# Reading a nanobody interface on a DUF4440 protein

The target is a DUF4440 domain-containing protein from sea stars (Asteroidea), possibly just one domain of it. Its site combines helical residues, a short strand and nearby loops.

Target sequence: MSELRQAIDKQNAEFEKHFAANDMEALKKLYTDDCRLMPHGKDTQIGSQSIPEIFGEVIKAGGTSLSLVADEVGPLGPVGTGDMVFERGHYKFSKPDGSAFAVGKHVVIWKKTSEGYKLYIDIFNDN

Starting nanobody: EVQLVESGGGVVQPGGSLRLSCVASRITVEDSYMAWYRQTPGNQRDWLATILSVDRTYYADSVKGRFTVSRDNAKNTVYLQMNSLRPEDTALYYCRDLKRDYWGQGTLVTVSS

Computed backbone of the complex, before any changes:
């Protein structure tokens, strides 16, 4: 497992944890302030201010837990810079009883910051 | 491979209590979503309770107020405290790791006078 893959897996685990806690402010901080969120069925949201609403509504609707799996991770741009990283992956939102709420796939462009990798572009859609 | 081992089942009179345990190996219960189910012969497994990787819990209406799910991270164990037991609680009880979809073998609870 590459160092990039391990770094992205760590951040996805933090995402799962904050979502399960319904800690939308912690979730928002995993994104860059100027992020582009591209959720299923909505126009692109510019900036991280929409994060609490988008993911909070999933919990309100019954999708109370989330599994994120990175399928492919790699650098964007010159090898060794690590400023941008792509991730292709898939997700499952689940109800409390373990049944599926929504299942889908995503592409994320991660940006390296002084605090580690944060989500910069996040497009996802249900299957 | 993930292994989940339930214990604590037995025979108890109506109104009694039992605490079931689910000891996990190859996973950390703190980092997973753990749930309890029960099954009577010829029927589907019924969901009872879930505890998330944080301390958020959810219960089926049929057991809310009588059953409590909890976790001891140091022992890598999930518990189901069952109070005010009724004959209809007689079943084989399973724990499940919801992230990886692994089940234990079950522990039998019989509620009868």
């Amino acid at each position: 497992m590459s160092e990039l893959r391990q770094a992205i897996d760590k951040q996805n685990a933090e995402f799962e944890k904050h979502f399960a806690a319904n800690d939308m402010e912690a979730l928002k901080k995993l994104y860059t302030d100027d992020c582009r969120l591209m959720p299923h069925g909505k126009d692109t949201q510019i900036g991280s201010q929409s994060i609490p609403e988008i993911f909070g509504e999933v919990i309100k609707a019954g999708g109370t837990s989330l599994s994120l799996v990175a399928d492919e991770v790699g650098p964007l741009g010159p090898v060794g810079t690590g400023d941008m990283v792509f991730e292709r992956g898939h997700y499952k939102f689940s109800k409390p009883d373990g049944s599926a709420f929504a299942v889908g796939k995503h592409v994320v462009i991660w940006k390296k910051t002084s605090e580690g990798y944060k989500l910069y572009i996040d497009i996802f859609n249900d299957n | 491979e993930v292994q989940l081992v339930e214990s604590g089942g037995g025979v108890v009179q109506p109104g009694g209590s039992l605490r079931l345990s689910c000891v996990a190996s190859r996973i950390t219960v703190e980092d997973s979503y753990m749930a309890w189910y029960r099954q009577t012969p010829g029927n589907q497994r019924d969901w009872l309770a879930t505890i998330l990787s944080v301390d958020r819990t959810y219960y089926a209406d049929s057991v809310k107020g009588r059953f409590t799910v909890s976790r001891d991270n140091a022992k890598n164990t999930v518990y189901l405290q069952m109070n005010s037991l009724r004959p209809e609680d007689t079943a084989l009880y399973y724990c499940r790791d919801l992230k990886r979809d692994y089940w234990g073998q079950g522990t039998l609870v019989t509620v009868s006078s």

Numbering is sequential along each chain, not an antibody scheme. Every structure, and every verdict on whether binding rises, falls or holds steady, comes from computation rather than measurement.

The target presents helical E16, A20 and A21, strand residues T64 to S67, and loop residues N22 and P96 to G98. All mutations are in the binder, and each candidate is built from and compared with the best design so far, initially the starting nanobody.

## Candidate 1

Q: What does V to L at position 29, in CDR1, do?

A: Predicted binding is far weaker. Neither side chain holds a target contact. Binder R56 gains a hydrogen bond to the target's A20 backbone, so the contacts leave the drop unexplained.

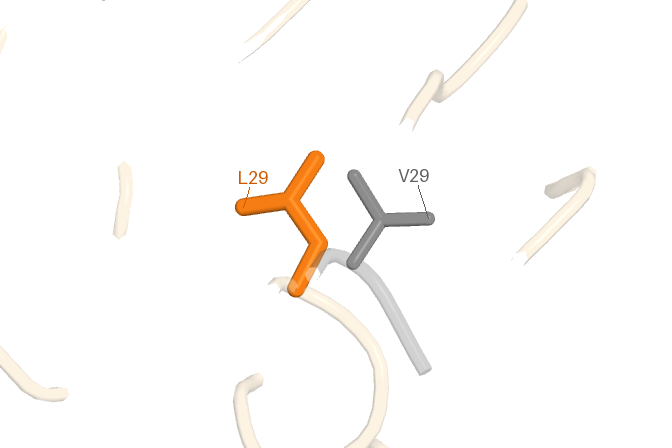
V to L at position 29, with no target residue near enough to draw; close-ups show old side chains gray, new ones orange and target residues blue. Here and below, any dashes link polar atoms that lie close in one sampled model; the discussion ignores those that don't recur across predictions.

## Candidate 2

Q: What about Y to L at position 33, Y to D at position 58 and L to Y at position 98?

A: Predicted binding becomes much weaker, with no reliable pose. The original residues rest on target S65 and L66, T64 and P96, and G98, respectively. Three contact points change together, so none can be blamed alone.

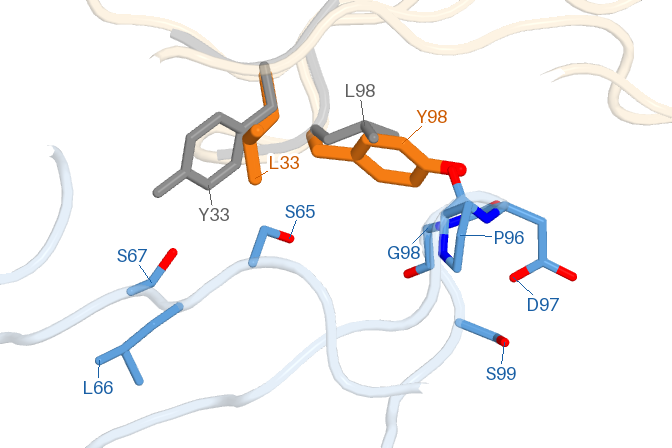
Y to L at position 33 and L to Y at position 98, overlaid on the earlier pose near target S65, L66 and G98.

## Candidate 3

Q: How does CDR2 take L to Y at position 52, S to N at position 53 and V to I at position 54?

A: Predicted binding is weaker. Y52 hydrogen-bonds to target T64 and N53 to the target's K17 backbone, but positions 52 and 54 both leave target A20. Binder Y33 loses its hydrogen bond and K99 its salt bridge with target E16, perhaps outweighing the gains.

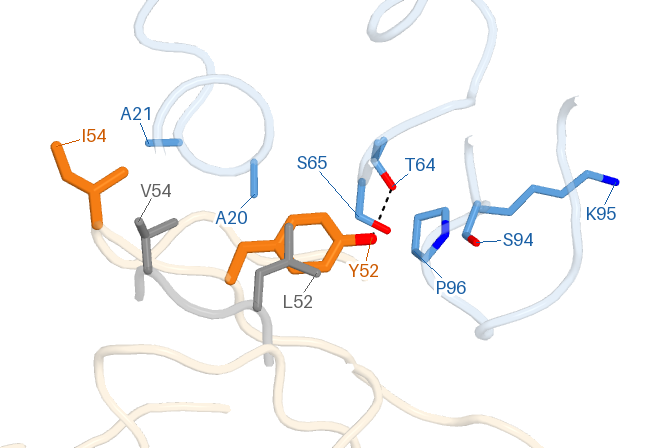
L to Y at position 52 and V to I at position 54, near target A20, A21, T64 and S65.

## Candidate 4

Q: Does D to G at position 31 matter?

A: It leaves predicted binding far weaker, and the docking uncertain. D31 has no lasting target contact; glycine may make CDR1 too flexible.

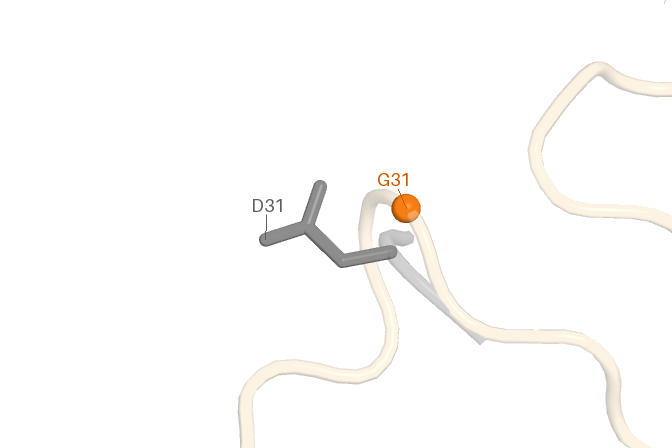
D to G at position 31, with no target residue in range.

## Candidate 5

Q: What follows from S to Y at position 53?

A: Much weaker predicted binding, without a trustworthy pose. Serine only grazes target K17 and A20, and a large ring may not fit beside that helix.

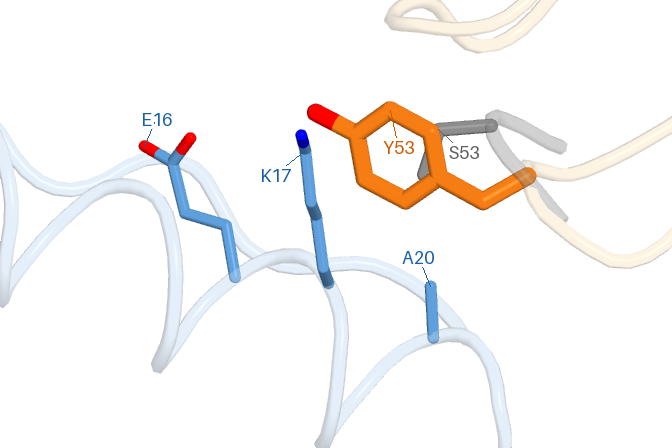
S to Y at position 53, beside target E16, K17 and A20.

## Candidate 6

Q: And L to V at position 52 with K to R at position 99, in CDR3?

A: Predicted binding is far weaker, and no dependable pose emerges. L52 lies against target A20 and S65, while K99 pairs with target E16. Either the shorter valine or arginine's broader charged tip could be responsible.

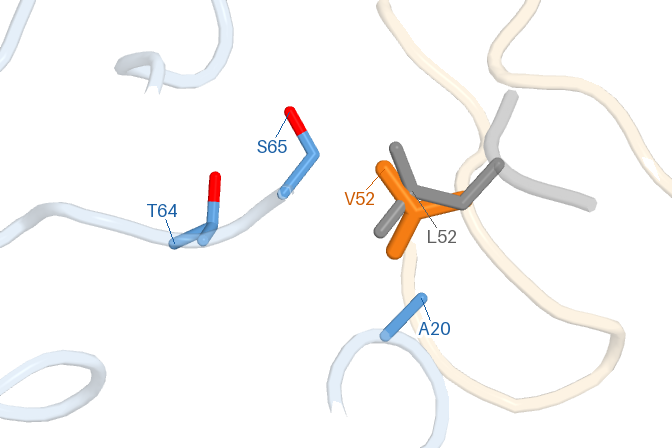
L to V at position 52, near target A20, T64 and S65.

## Candidate 7

Q: How does R to Y at position 56 fare?

A: Predicted binding comes out weaker. Tyrosine keeps arginine's contact with target A21 and adds a hydrogen bond to its backbone, so the contacts do not account for the result.

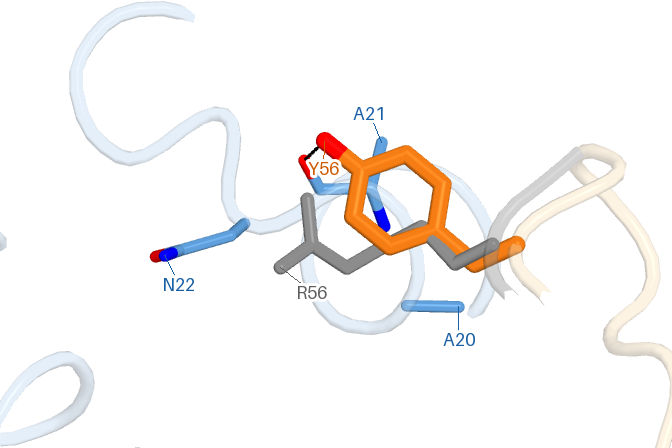
R to Y at position 56, beside target A20, A21 and N22.

## Candidate 8

Q: What happens with Y to E at position 33 and L to N at position 52?

A: Predicted binding is stronger, making this the best design so far. Y33 gives up packing on target S65 and L66, and its bond to the L66 backbone; E33 instead hydrogen-bonds to S65. N52 trades leucine's packing for a hydrogen bond to the target's A20 backbone. Polar partners plausibly suit these exposed groups, though the two mutations cannot be credited separately.

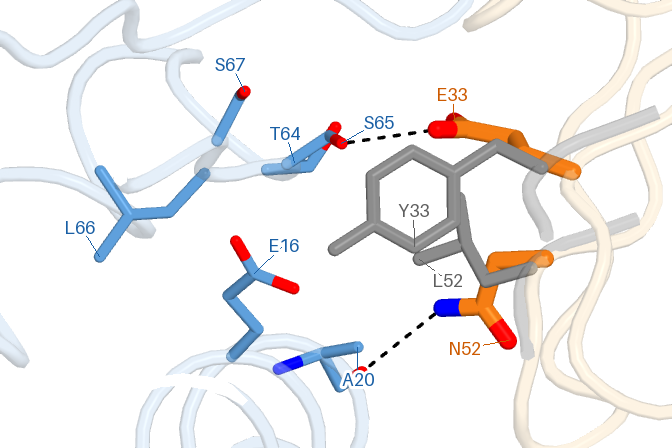
Y to E at position 33 and L to N at position 52, near target A20, S65 and L66.

## Candidate 9

Q: What is the effect of V to F at position 54?

A: Predicted binding turns far weaker. Phenylalanine touches the same target K17, A20 and A21, but binder E33 loses its hydrogen bond and K99 its salt bridge. The ring may nudge the binder out of register.

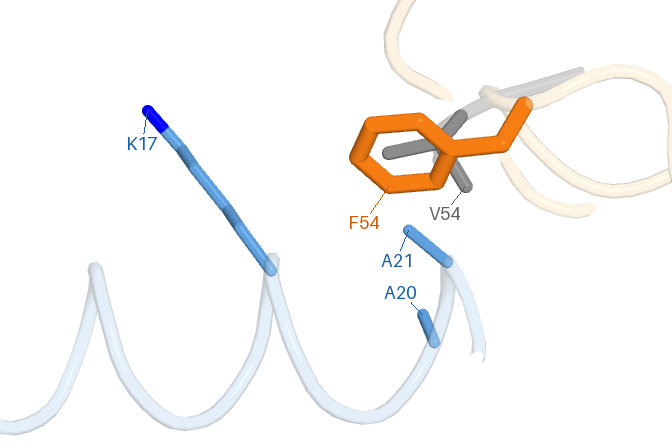
V to F at position 54, against target K17, A20 and A21.

## Candidate 10

Q: What about N to R at position 52?

A: Predicted binding is much weaker, with no credible placement. Asparagine's compact amide bonds to the target's A20 backbone, and arginine may be too long to substitute.

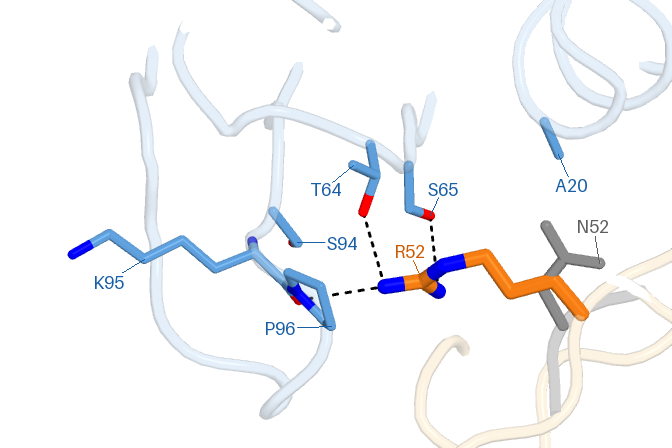
N to R at position 52, near target A20, T64 and S65.

## Candidate 11

Q: How does E to N at position 33 compare?

A: The prediction is for far weaker binding. The hydrogen bond to target S65 fades to a glancing contact, perhaps because asparagine is shorter and uncharged.

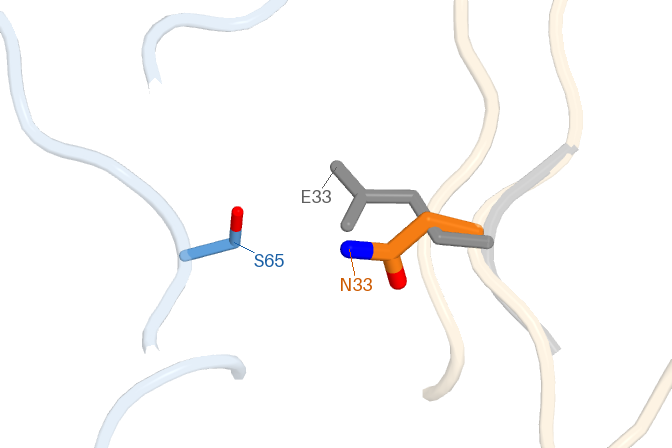
E to N at position 33, beside target S65.

## Candidate 12

Q: What does S to A at position 32 do?

A: It gives stronger predicted binding and joins the best design so far. Neither residue steadily touches the target, and binder K99 loses its salt bridge with target E16. The contacts offer no explanation; an effect on CDR1 shape is possible.

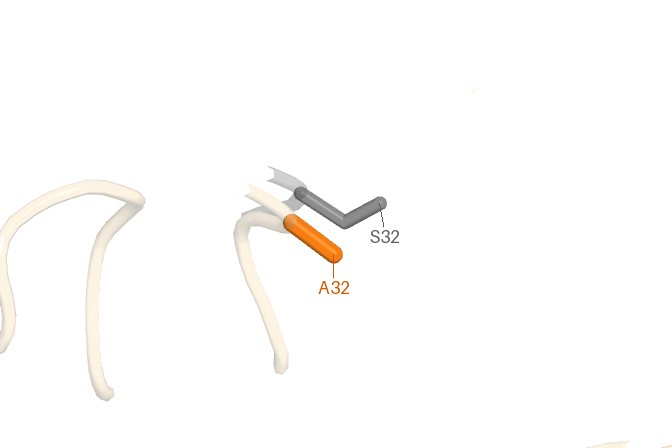
S to A at position 32, with no target residue in range.

## Candidate 13

Q: And E to R at position 33?

A: Predicted binding is far weaker, and the pose unresolved. Arginine reverses the charge and cannot accept a hydrogen bond from target S65 as glutamate can, which may explain the loss.

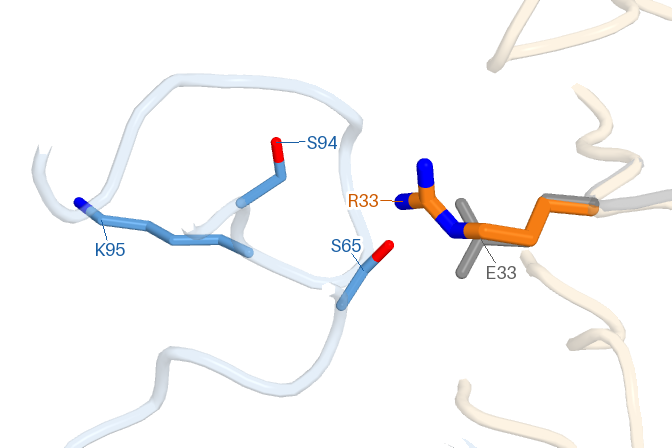
E to R at position 33, overlaid on the earlier pose near target S65, S94 and K95.

## Candidate 14

Q: What comes of V to F at position 54 with K to T at position 99?

A: Much weaker predicted binding. Threonine loses the hydrogen bond K99 makes to the target's L66 backbone. F54 adds target K17 to valine's contacts, but binder E33 again lets go of target S65, and binder R56 leaves target A21. Crowding by the ring may contribute.

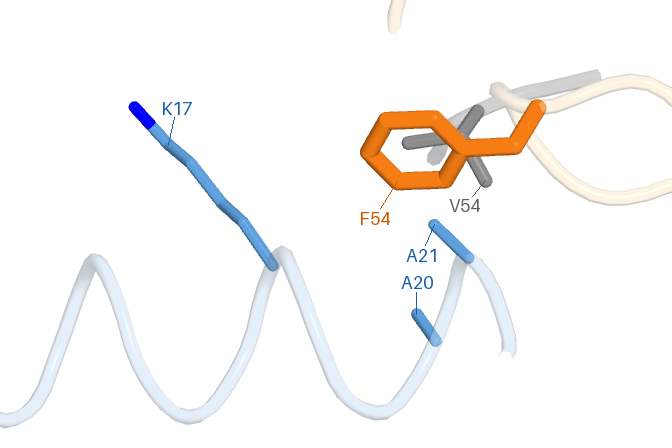
V to F at position 54, beside target K17, A20 and A21.

## Candidate 15

Q: Does T to S at position 28 matter?

A: Predicted binding is essentially unchanged, so T28 stays. Both are small hydroxyl-bearing residues, and neither settles against the target.

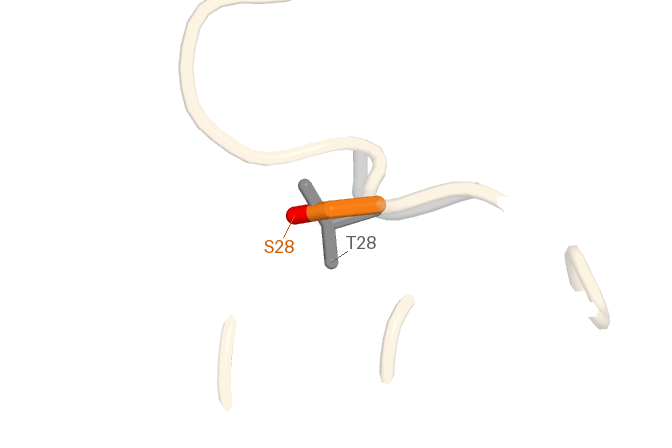
T to S at position 28, with no target residue in range.

## Candidate 16

Q: What about E to D at position 33 with S to A at position 53?

A: Predicted binding is weaker. Aspartate still hydrogen-bonds to target S65, but position 53 stops brushing target A20 and binder L98 leaves target G98. The shorter acid or the missing hydroxyl could be the cause.

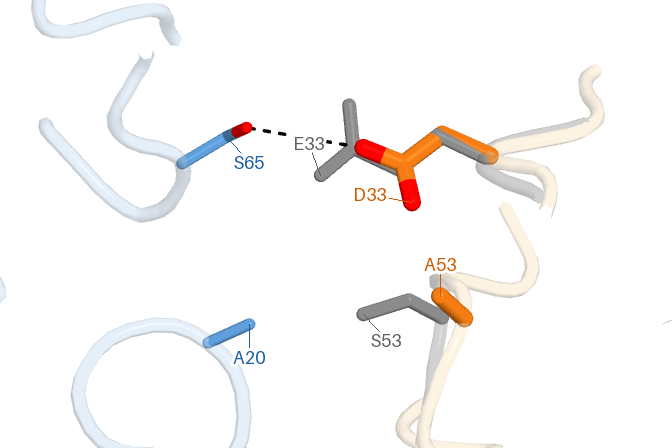
E to D at position 33 and S to A at position 53, near target A20 and S65.

## Candidate 17

Q: How do V to L at position 29, T to L at position 57 and Y to W at position 58 fare together?

A: Predicted binding is stronger, and all three enter the best design so far. Positions 29 and 57 stay clear of the target. W58 covers target T64 and P96 as tyrosine does, perhaps more fully with its larger ring. Binder K99 regains its salt bridge, while L98 loses its packing on target G98. No mutation is isolated here, and L29's showing in candidate 1 suggests that context matters.

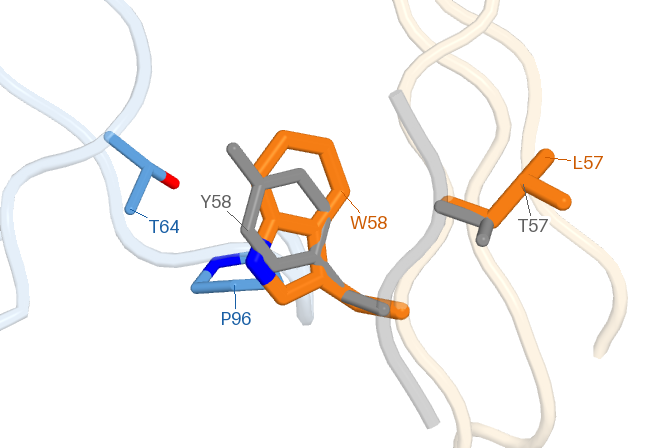
Y to W at position 58 and T to L at position 57, near target T64 and P96.

## Candidate 18

Q: What happens with E to R at position 33, T to S at position 50 and L to I at position 98?

A: Predicted binding is weaker, so none is kept. S50 preserves the hydrogen bond to the target's P96 backbone, and I98 sits closer on target G98. But R33 merely leans on target S65, and binder K99 loses its bonds to target E16 and L66. Those polar losses may dominate.

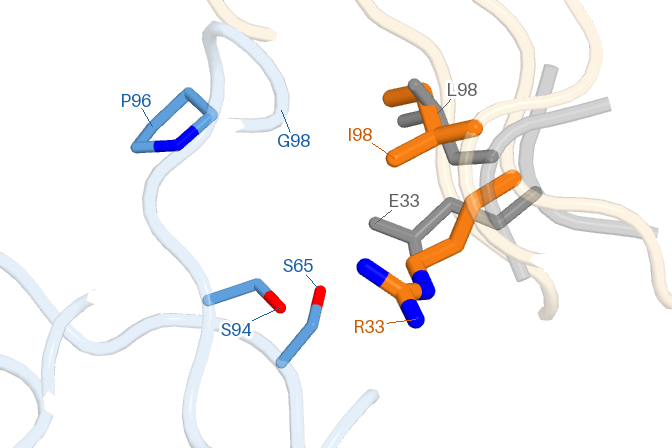
E to R at position 33 and L to I at position 98, near target S65, P96 and G98.

## What this target wants

Candidate 17 is the best overall, with a confidently modelled interface and far stronger predicted binding than the start. It carries L29, A32, E33, N52, L57 and W58.

Final nanobody: EVQLVESGGGVVQPGGSLRLSCVASRITLEDAEMAWYRQTPGNQRDWLATINSVDRLWYADSVKGRFTVSRDNAKNTVYLQMNSLRPEDTALYYCRDLKRDYWGQGTLVTVSS

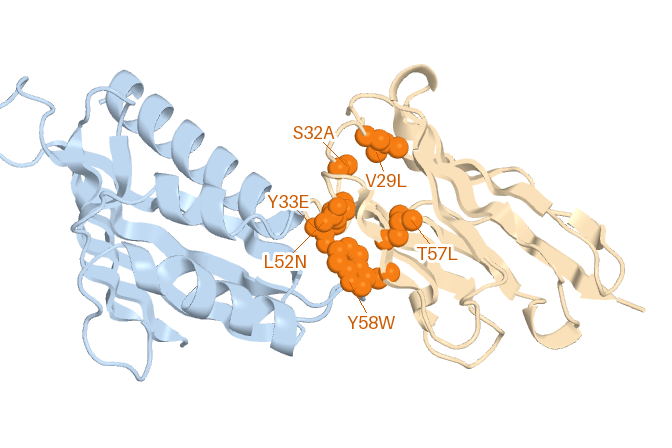
The final complex, with the target pale blue, the binder pale orange and side chains that differ from the start as orange spheres.

The predictions favor well-placed polar groups: glutamate at binder position 33 for target S65, asparagine at 52 for the target's A20 backbone, and lysine at 99 for target E16 and the L66 backbone. Framework Y37, W47 and T50 of CDR2 hydrogen-bond to the backbone of target P96 and D97, though the first two are never varied.

For packing, they favor a broad aromatic at binder position 58 over target T64 and P96, compact valine at 54 against the target's helical alanines, and arginine at 56 on target A21. Alanine is preferred at 32 despite making no steady contact.

They argue against aromatic rings at binder positions 53, 54 and 56, arginine at 33 or 52, asparagine at 33 and glycine at 31.